Client: The target is a conserved protein of the DIM6/NTAB family: MNKKKLNYTDCADVVTKSLRRGAFLTTKNGDKVNSMVIGWGHIGRVWELPVFIAYVRDSRYTREMLDANPEFTVNVPVNGYERNAFAICGARSGRDMDKIEAAGLTLVEPEVVSVPGIKEYPLTLECRVLYREEQDASRLPESIRSKFYSVENDDHIAYYGEIVAAYMIED

The starting nanobody, numbered sequentially along its chain: QVQLVESGGGLVQAGGSLRLSCAASGIDFIFYTMAWYRQDPGKQRALVARITDDGRIKYDDSVKGRFTISRDNAKNTVHLQMNSLKPEDTAVYYCNARDIITEAFYWGQGTQVTVSS

In silico complex, binder last:
């Protein structure tokens, strides 16, 4: 299995466009690996570092995993996507099941962080969390708040991840 | 546009049954977790039951054993079978859809259920 190195500026357009369909956000704590689908994110530069910002609701299993091990990978569906894998990883909790096995995903050893990537979605960002901040949904315009925060207190946490490796998995 | 249309509400005697239906349009149904919420006057909406695309279900404790949620992915419908109804089940019932990718919530306009003693 071969990995073609990328600069984050080489893939920022593809990453941003692909978020409309979703990407995989993977976390690891001990021997447990979990992936979720994300439709939100930012890729760019802050603090003179390449950064991907992931948004995770407070209630998600991923939030607990990131608080315990502040590293993640992002895998982008540049070769298309499999609908059932996206439904499984987006709708179901890793607290209750092994989503990697259920979705038929193949884990790939990382280059820098501790969190594996996903072979089937080969554009890979390995990230180390630099900073996290809690979103305050009460500060949002009503049209946004009513659409995304209309049930219970379940705001997002923004995780600022330094992109420590970026590559395309080739095979 | 996403549209959710509830039906099946009404007046029923305590101990009776009702079946609520929700027809969804404008969505790819397997990317949505579906739910029923209910709202008493002056209170917040409360979860009644939730069902994932593959049929995993959560019920509020107050309705376990009496209510059954189901979904038909081919017809884009979700149902709530309500048995052994009690006066405290009186509420407006709302169909809810959560987009698992964008995380947006969508709501129907609600259907009134009234349980008389």
């Amino acid at each position: 299995m071969n990995k073609k190195k990328l600069n984050y500026t080489d893939c920022a357009d593809v990453v941003t466009k692909s978020l409309r369909r979703g990407a995989f956000l993977t976390t690891k704590n001990g021997d447990k690996v979990n992936s979720m689908v994300i439709g939100w994110g930012h890729i760019g530069r802050v603090w003179e570092l390449p950064v991907f910002i992931a948004y995770v609701r407070d209630s998600r299993y991923t939030r607990e995993m990131l608080d315990a091990n502040p590293e993640f990978t992002v895998n982008v569906p540049v070769n298309g996507y499999e609908r059932n894998a996206f439904a499984i990883c987006g709708a179901r909790s890793g607290r209750d099941m092994d989503k990697i096995e259920a979705a038929g995903l193949t884990l790939v050893e990382p280059e820098v962080v501790s969190v594996p990537g996903i072979k089937e979605y080969p554009l890979t960002l390995e990230c180390r969390v630099l900073y996290r901040e809690e979103q305050d949904a009460s500060r949002l315009p009503e049209s946004i708040r009513s659409k995304f925060y209309s049930v219970e207190n379940d705001d997002h946490i923004a995780y600022y991840g330094e992109i420590v490796a970026a590559y395309m998995i080739e095979d | 546009q996403v549209q959710l249309v509830e039906s099946g509400g009404g007046l029923v005697q305590a101990g009776g049954s009702l079946r609520l239906s929700c027809a969804a349009s404008g969505i790819d149904f397997i990317f949505y977790t579906m739910a029923w919420y209910r709202q008493d006057p002056g209170k917040q909406r409360a979860l009644v039951a939730r069902i994932t695309d593959d049929g995993r279900i959560k019920y509020d404790d107050s309705v376990k054993g009496r209510f059954t949620i189901s979904r038909d992915n081919a017809k884009n419908t979700v149902h709530l079978q309500m048995n052994s109804l009690k006066p405290e089940d009186t509420a407006v019932y709302y169909c809810n859809a959560r987009d698992i990718i964008t995380e947006a919530f969508y709501w129907g306009q609600g259907t009134q259920v009234t349980v008389s003693s």

Consultant: All structures and binding effects here are computed predictions, with no experimental measurements behind them.

Client: Characterise the outcome of the first trial, E103D with F105W.

Consultant: Greatly impaired predicted binding. In the binder's CDR3, Glu103 originally forms a salt bridge with target Arg57 and a hydrogen bond with His156, while binder Phe105 rests on target Phe148 and Val151. The variant cannot be placed reliably, so contacts cannot explain the loss.

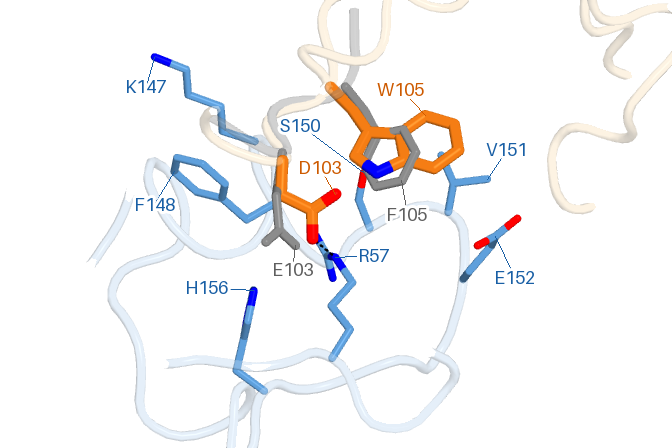
E103D and F105W, old side chains gray and new ones orange, with target residues including Arg57, Phe148 and His156 in blue. Throughout, dashed lines are the polar contacts of just the one model drawn; some don't hold up in repeat predictions, and the text doesn't count them.

Client: Does the nanobody bind better with F31Y and F105Y?

Consultant: No, about the same in prediction, so the starting design remains the baseline. In CDR1, Tyr31 keeps target Arg83 but loses Phe86 and Ala87. Binder Tyr105 retains the old ring's contacts and adds target Arg57, perhaps compensating.

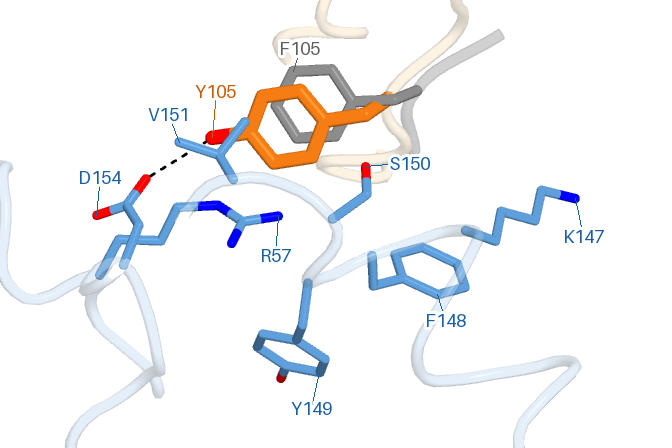
F105Y with target Arg57, Phe148 and Val151.

Client: After T33V and T52N, does binding go down?

Consultant: Yes, predicted binding drops. These CDR1 and CDR2 positions only graze target Ala91, before and after. Binder Asn52 also brushes target Arg92, which loses its salt bridge with binder Asp53, though that alone may not explain the drop.

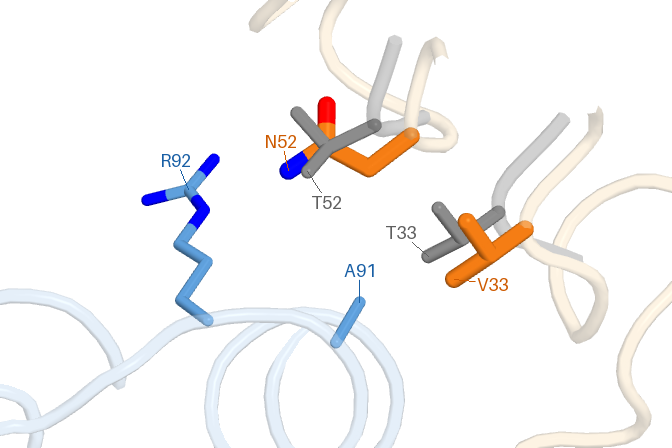
T33V and T52N with target Ala91 and Arg92.

Client: How would you characterise D28E with D53E?

Consultant: Impaired binding, as modelled. Both acids grow by one carbon. In CDR1, Glu28 still pairs with target Arg83, but CDR2's Glu53 leaves target Arg92 for Ala87, which loses contact with binder Phe31. Conserving charge need not conserve geometry.

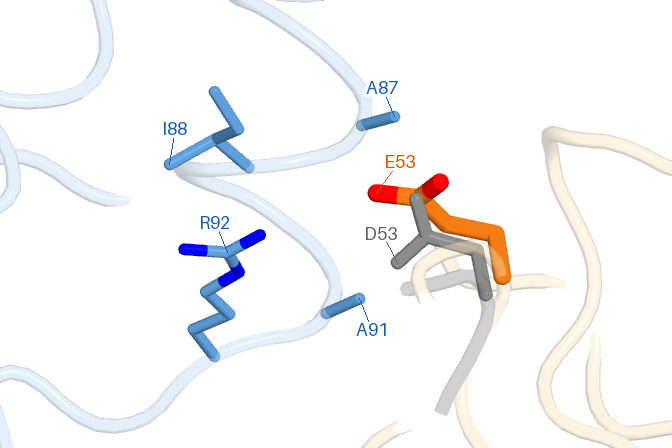
D53E with target Ala87 and Arg92.

Client: Is binding better with D54N and F105Q?

Consultant: No, it is predicted to be far worse. Target Arg92 loses its salt bridges to binder positions 53 and 54. Binder Gln105 keeps the backbone hydrogen bond to target Lys147 but no longer covers Phe148 and Val151. Lost charge and lost ring packing may both contribute.

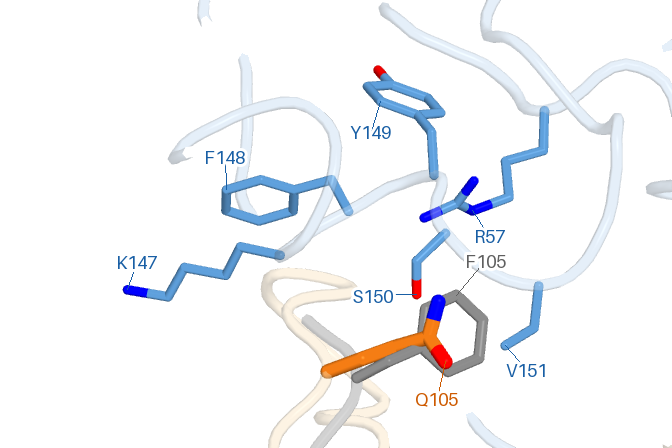
F105Q with target Lys147, Phe148 and Val151.

Client: Does binding fall after F31L and F105H?

Consultant: No, predicted binding stays level, and the baseline stands. Binder Leu31 keeps only target Ala87, while binder His105 trades target Phe148 for a hydrogen bond to Glu152. New salt bridges, binder Arg98 to target Glu152 and binder Glu103 to target Arg60, may offset losses that include binder Asp53's bridge.

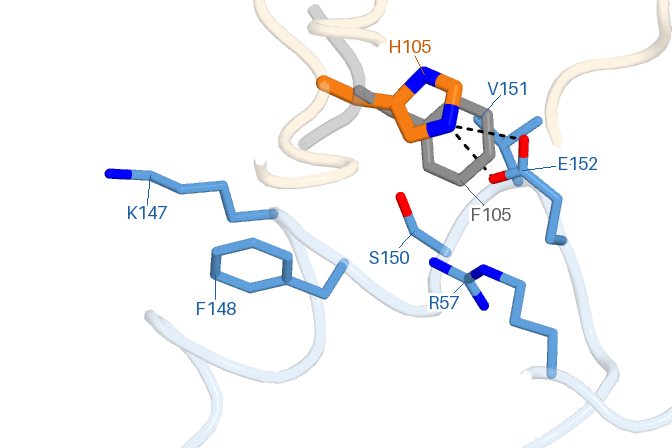
F105H with target Phe148, Val151 and Glu152.

Client: Characterise the outcome of F31W with T102K.

Consultant: Severely impaired binding is predicted. In the baseline, binder Phe31 lies against a target helix, and CDR3's Thr102 makes a backbone hydrogen bond with target Trp40. The larger replacements might crowd these sites, but no dependable complex emerges to show it.

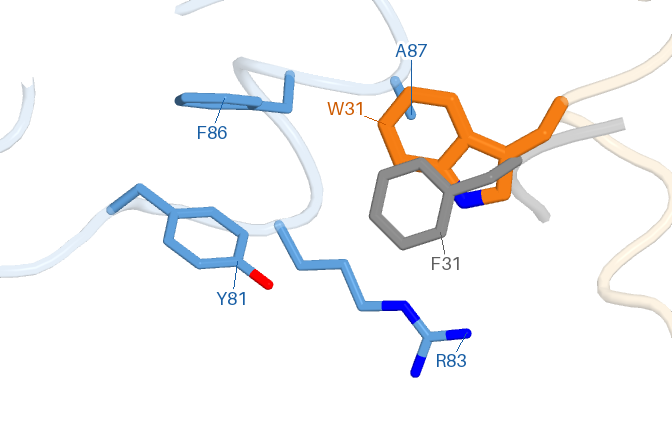
F31W with target Arg83, Phe86 and Ala87.

Client: Does it bind better with D28Y and I30A?

Consultant: No, far worse by prediction, and its placement is uncertain. Binder Asp28 supplies a countercharge to target Arg83, while binder Ile30 leans against that same arginine. Removing both the acid and the bulk plausibly loosens CDR1's hold.

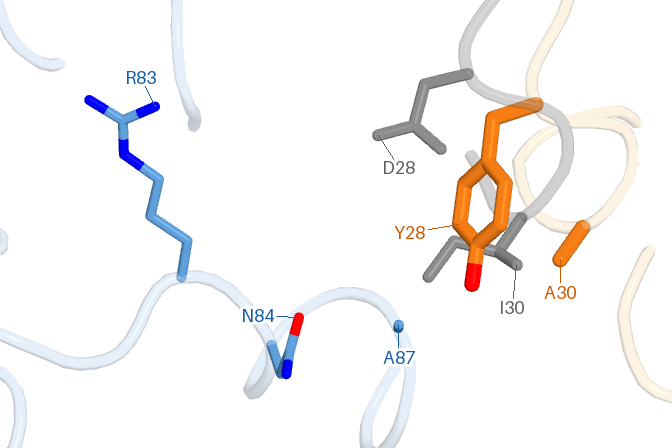
D28Y and I30A with target Arg83, Asn84 and Ala87.

Client: Do E103L and A104E lower binding?

Consultant: Yes, computed binding falls sharply, with no trustworthy arrangement to inspect. Leucine cannot reproduce binder Glu103's polar bonds, and replacing binder Ala104 puts charge where a methyl meets target Lys147 and Phe148. Either could be responsible.

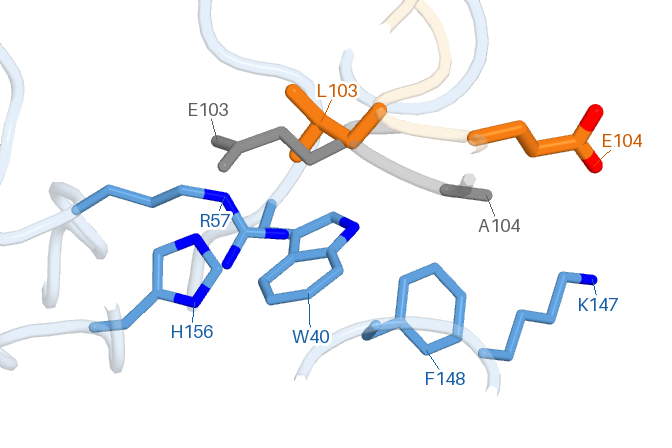
E103L and A104E with target Arg57, Lys147, Phe148 and His156.

Client: What is the outcome of F31D with I100L?

Consultant: Greatly impaired predicted binding. Binder Phe31 and CDR3's Ile100 normally share the target helix around Ala87, the isoleucine also covering target Gly90 and Ala91. An acid or different branching may suit this largely nonpolar surface poorly, although the variant's position is unresolved.

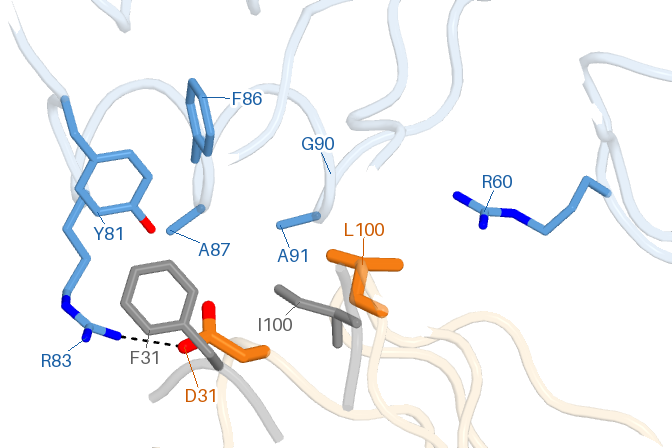
F31D and I100L with target Phe86, Ala87, Gly90 and Ala91.

Client: Is the target bound better with T52I and T102S?

Consultant: Yes, better in prediction, and this becomes the baseline. Binder Ile52 settles against target Ala91 and Arg92, where threonine hardly reaches. Binder Ser102 preserves the backbone bond with target Trp40. Added nonpolar packing is a plausible cause, but the substitutions are not separated.

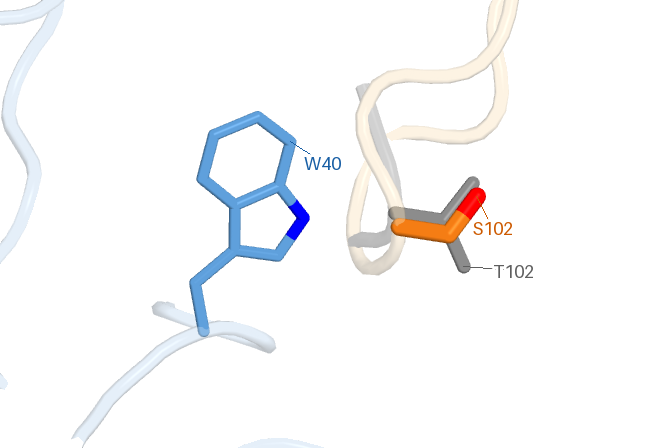
T102S with target Trp40.

Client: After A104I and F105W, does binding go down?

Consultant: Yes, steeply, as modelled. Binder Ile104 keeps target Phe148 but loses Lys147. Binder Trp105 adds target Glu152 and a hydrogen bond to Phe148's backbone, yet binder Asp53 loses its salt bridge. The extra bulk may shift the wider interface.

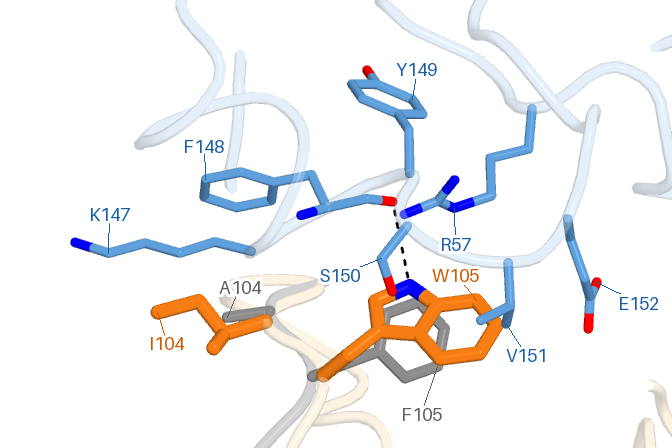
A104I and F105W with target Lys147, Phe148 and Glu152.

Client: Characterise I52W with A104L.

Consultant: Impaired binding is expected. Binder Leu104 keeps alanine's partners, but binder Trp52 leaves target Ala91 and Arg92 for Ser59. Binder Asp54 loses its salt bridge and Ile100 its contact with target Ala87, suggesting that the large ring disturbs its neighbours.

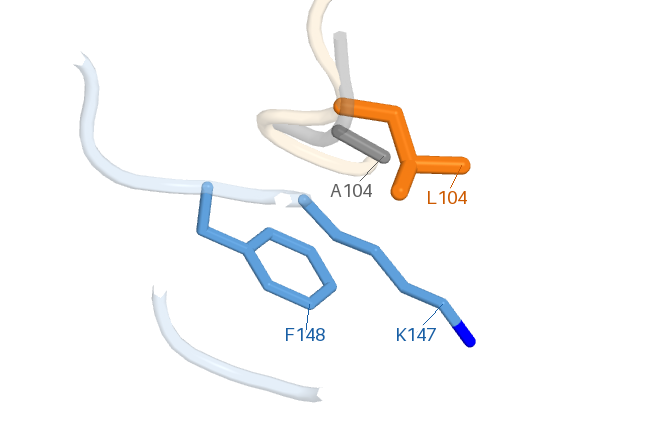
A104L with target Lys147 and Phe148.

Client: Does it bind better with S102I and E103D?

Consultant: No, predicted binding is worse. Binder Ile102 keeps the backbone bond with target Trp40, and the shorter binder Asp103 still reaches target Arg57 and His156, although it no longer packs against the histidine. Such similar contacts leave the loss largely unexplained.

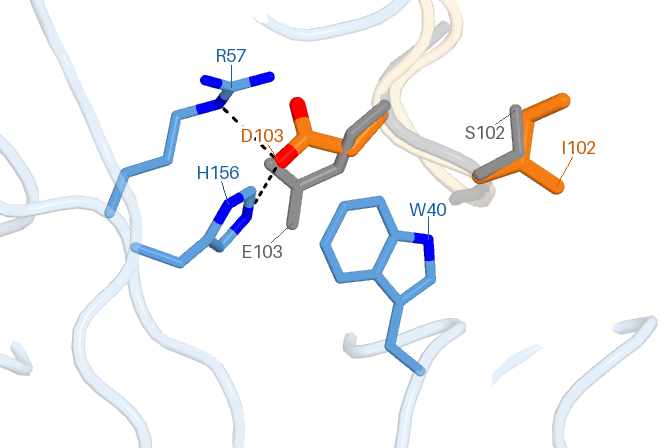
S102I and E103D with target Trp40, Arg57 and His156.

Client: Does binding decline with S102V and F105H?

Consultant: Yes, it is predicted to decline. Binder Val102 touches target Gly39 instead of bonding with Trp40, and binder His105 loses target Phe148. Binder Glu103 gains a salt bridge with target Arg60, apparently too little to compensate.

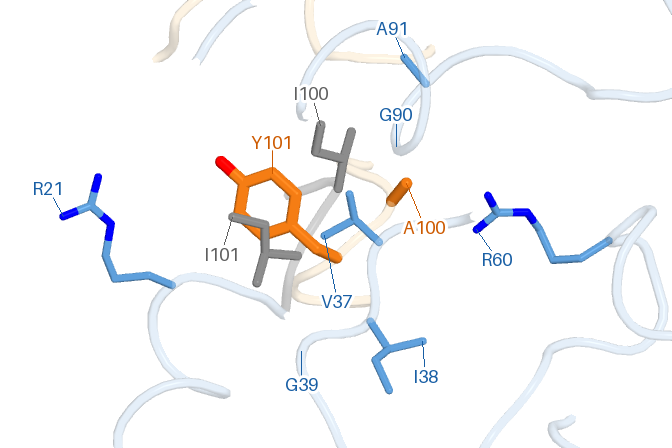
I100A and I101Y with target Arg21, Gly39, Gly90 and Ala91.

Client: And the trial just before that one, on the same baseline: how would you characterise I100A with I101Y?

Consultant: Greatly impaired predicted binding, without a reliable placement. Alanine shortens binder Ile100's reach toward the target helix. Binder Ile101 normally lies against target Arg21 and pairs its backbone with Gly39, a fit that tyrosine might disrupt.

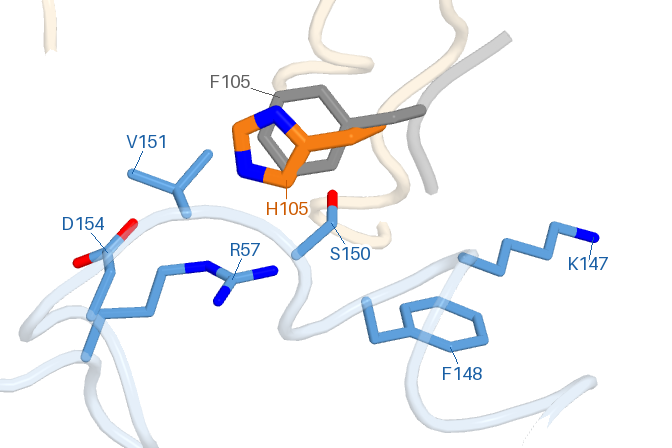
F105H with target Lys147, Phe148 and Val151.

Client: Is binding better with I57A and R98K?

Consultant: Yes, better as computed, and both substitutions join the baseline. CDR2 position 57 makes no lasting target contact either way. In CDR3, Arg98 sits near target Arg60, whereas Lys98 sits near target Arg57. Like charges remain close, so the contacts do not explain the gain.

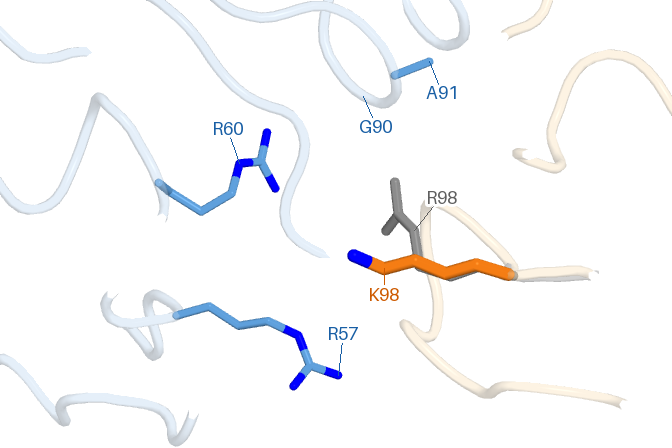
R98K with target Arg57 and Arg60.

Client: After D28G and S102V, does binding go down?

Consultant: Yes, predicted binding drops greatly. Binder Val102 keeps the backbone bond with target Trp40 this time, but binder Gly28 has no side chain to pair with target Arg83. That missing salt bridge probably matters, though valine may contribute.

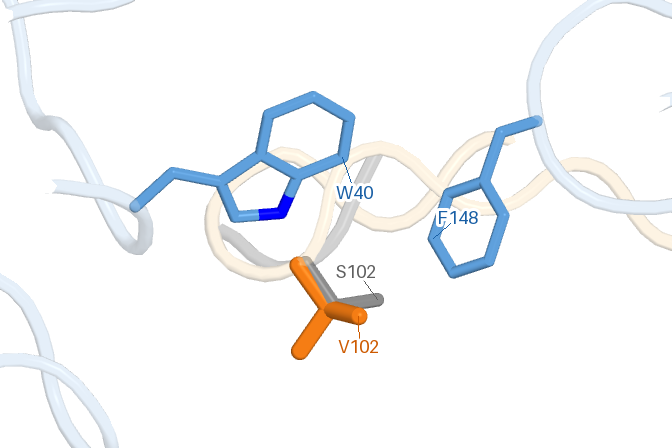
S102V with target Trp40 and Phe148.

Client: Which design is best overall?

Consultant: The one carrying T52I, I57A, R98K and T102S. It is predicted to bind far better than the start, with moderate confidence in its interface: QVQLVESGGGLVQAGGSLRLSCAASGIDFIFYTMAWYRQDPGKQRALVARIIDDGRAKYDDSVKGRFTISRDNAKNTVHLQMNSLKPEDTAVYYCNAKDIISEAFYWGQGTQVTVSS

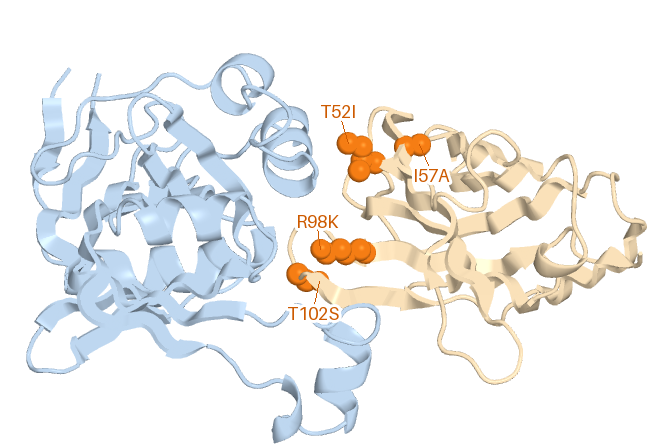
The final complex, target pale blue and binder pale orange, with side chains that differ from the start as orange spheres.

Client: What does this target want from a binder?

Consultant: The predictions favor acids facing its arginines: binder Asp28 at target Arg83, binder Asp53 and Asp54 at target Arg92, and binder Glu103 at target Arg57. They favor nonpolar packing from binder Ile30, Phe31, Ile52 and Ile100 along the target's Arg83 to Arg92 stretch, and from binder Ile101 on target Arg21.

In CDR3, they favor small residues at 102 and 104, and phenylalanine or tyrosine at 105 over target Phe148 and Val151. Binder Ile52 with Ser102, and Ala57 with Lys98, are supported only as pairs. Variants that remove the acids, enlarge positions 102 or 104, or introduce tryptophan all fare worse in prediction, although each such change comes with a second substitution.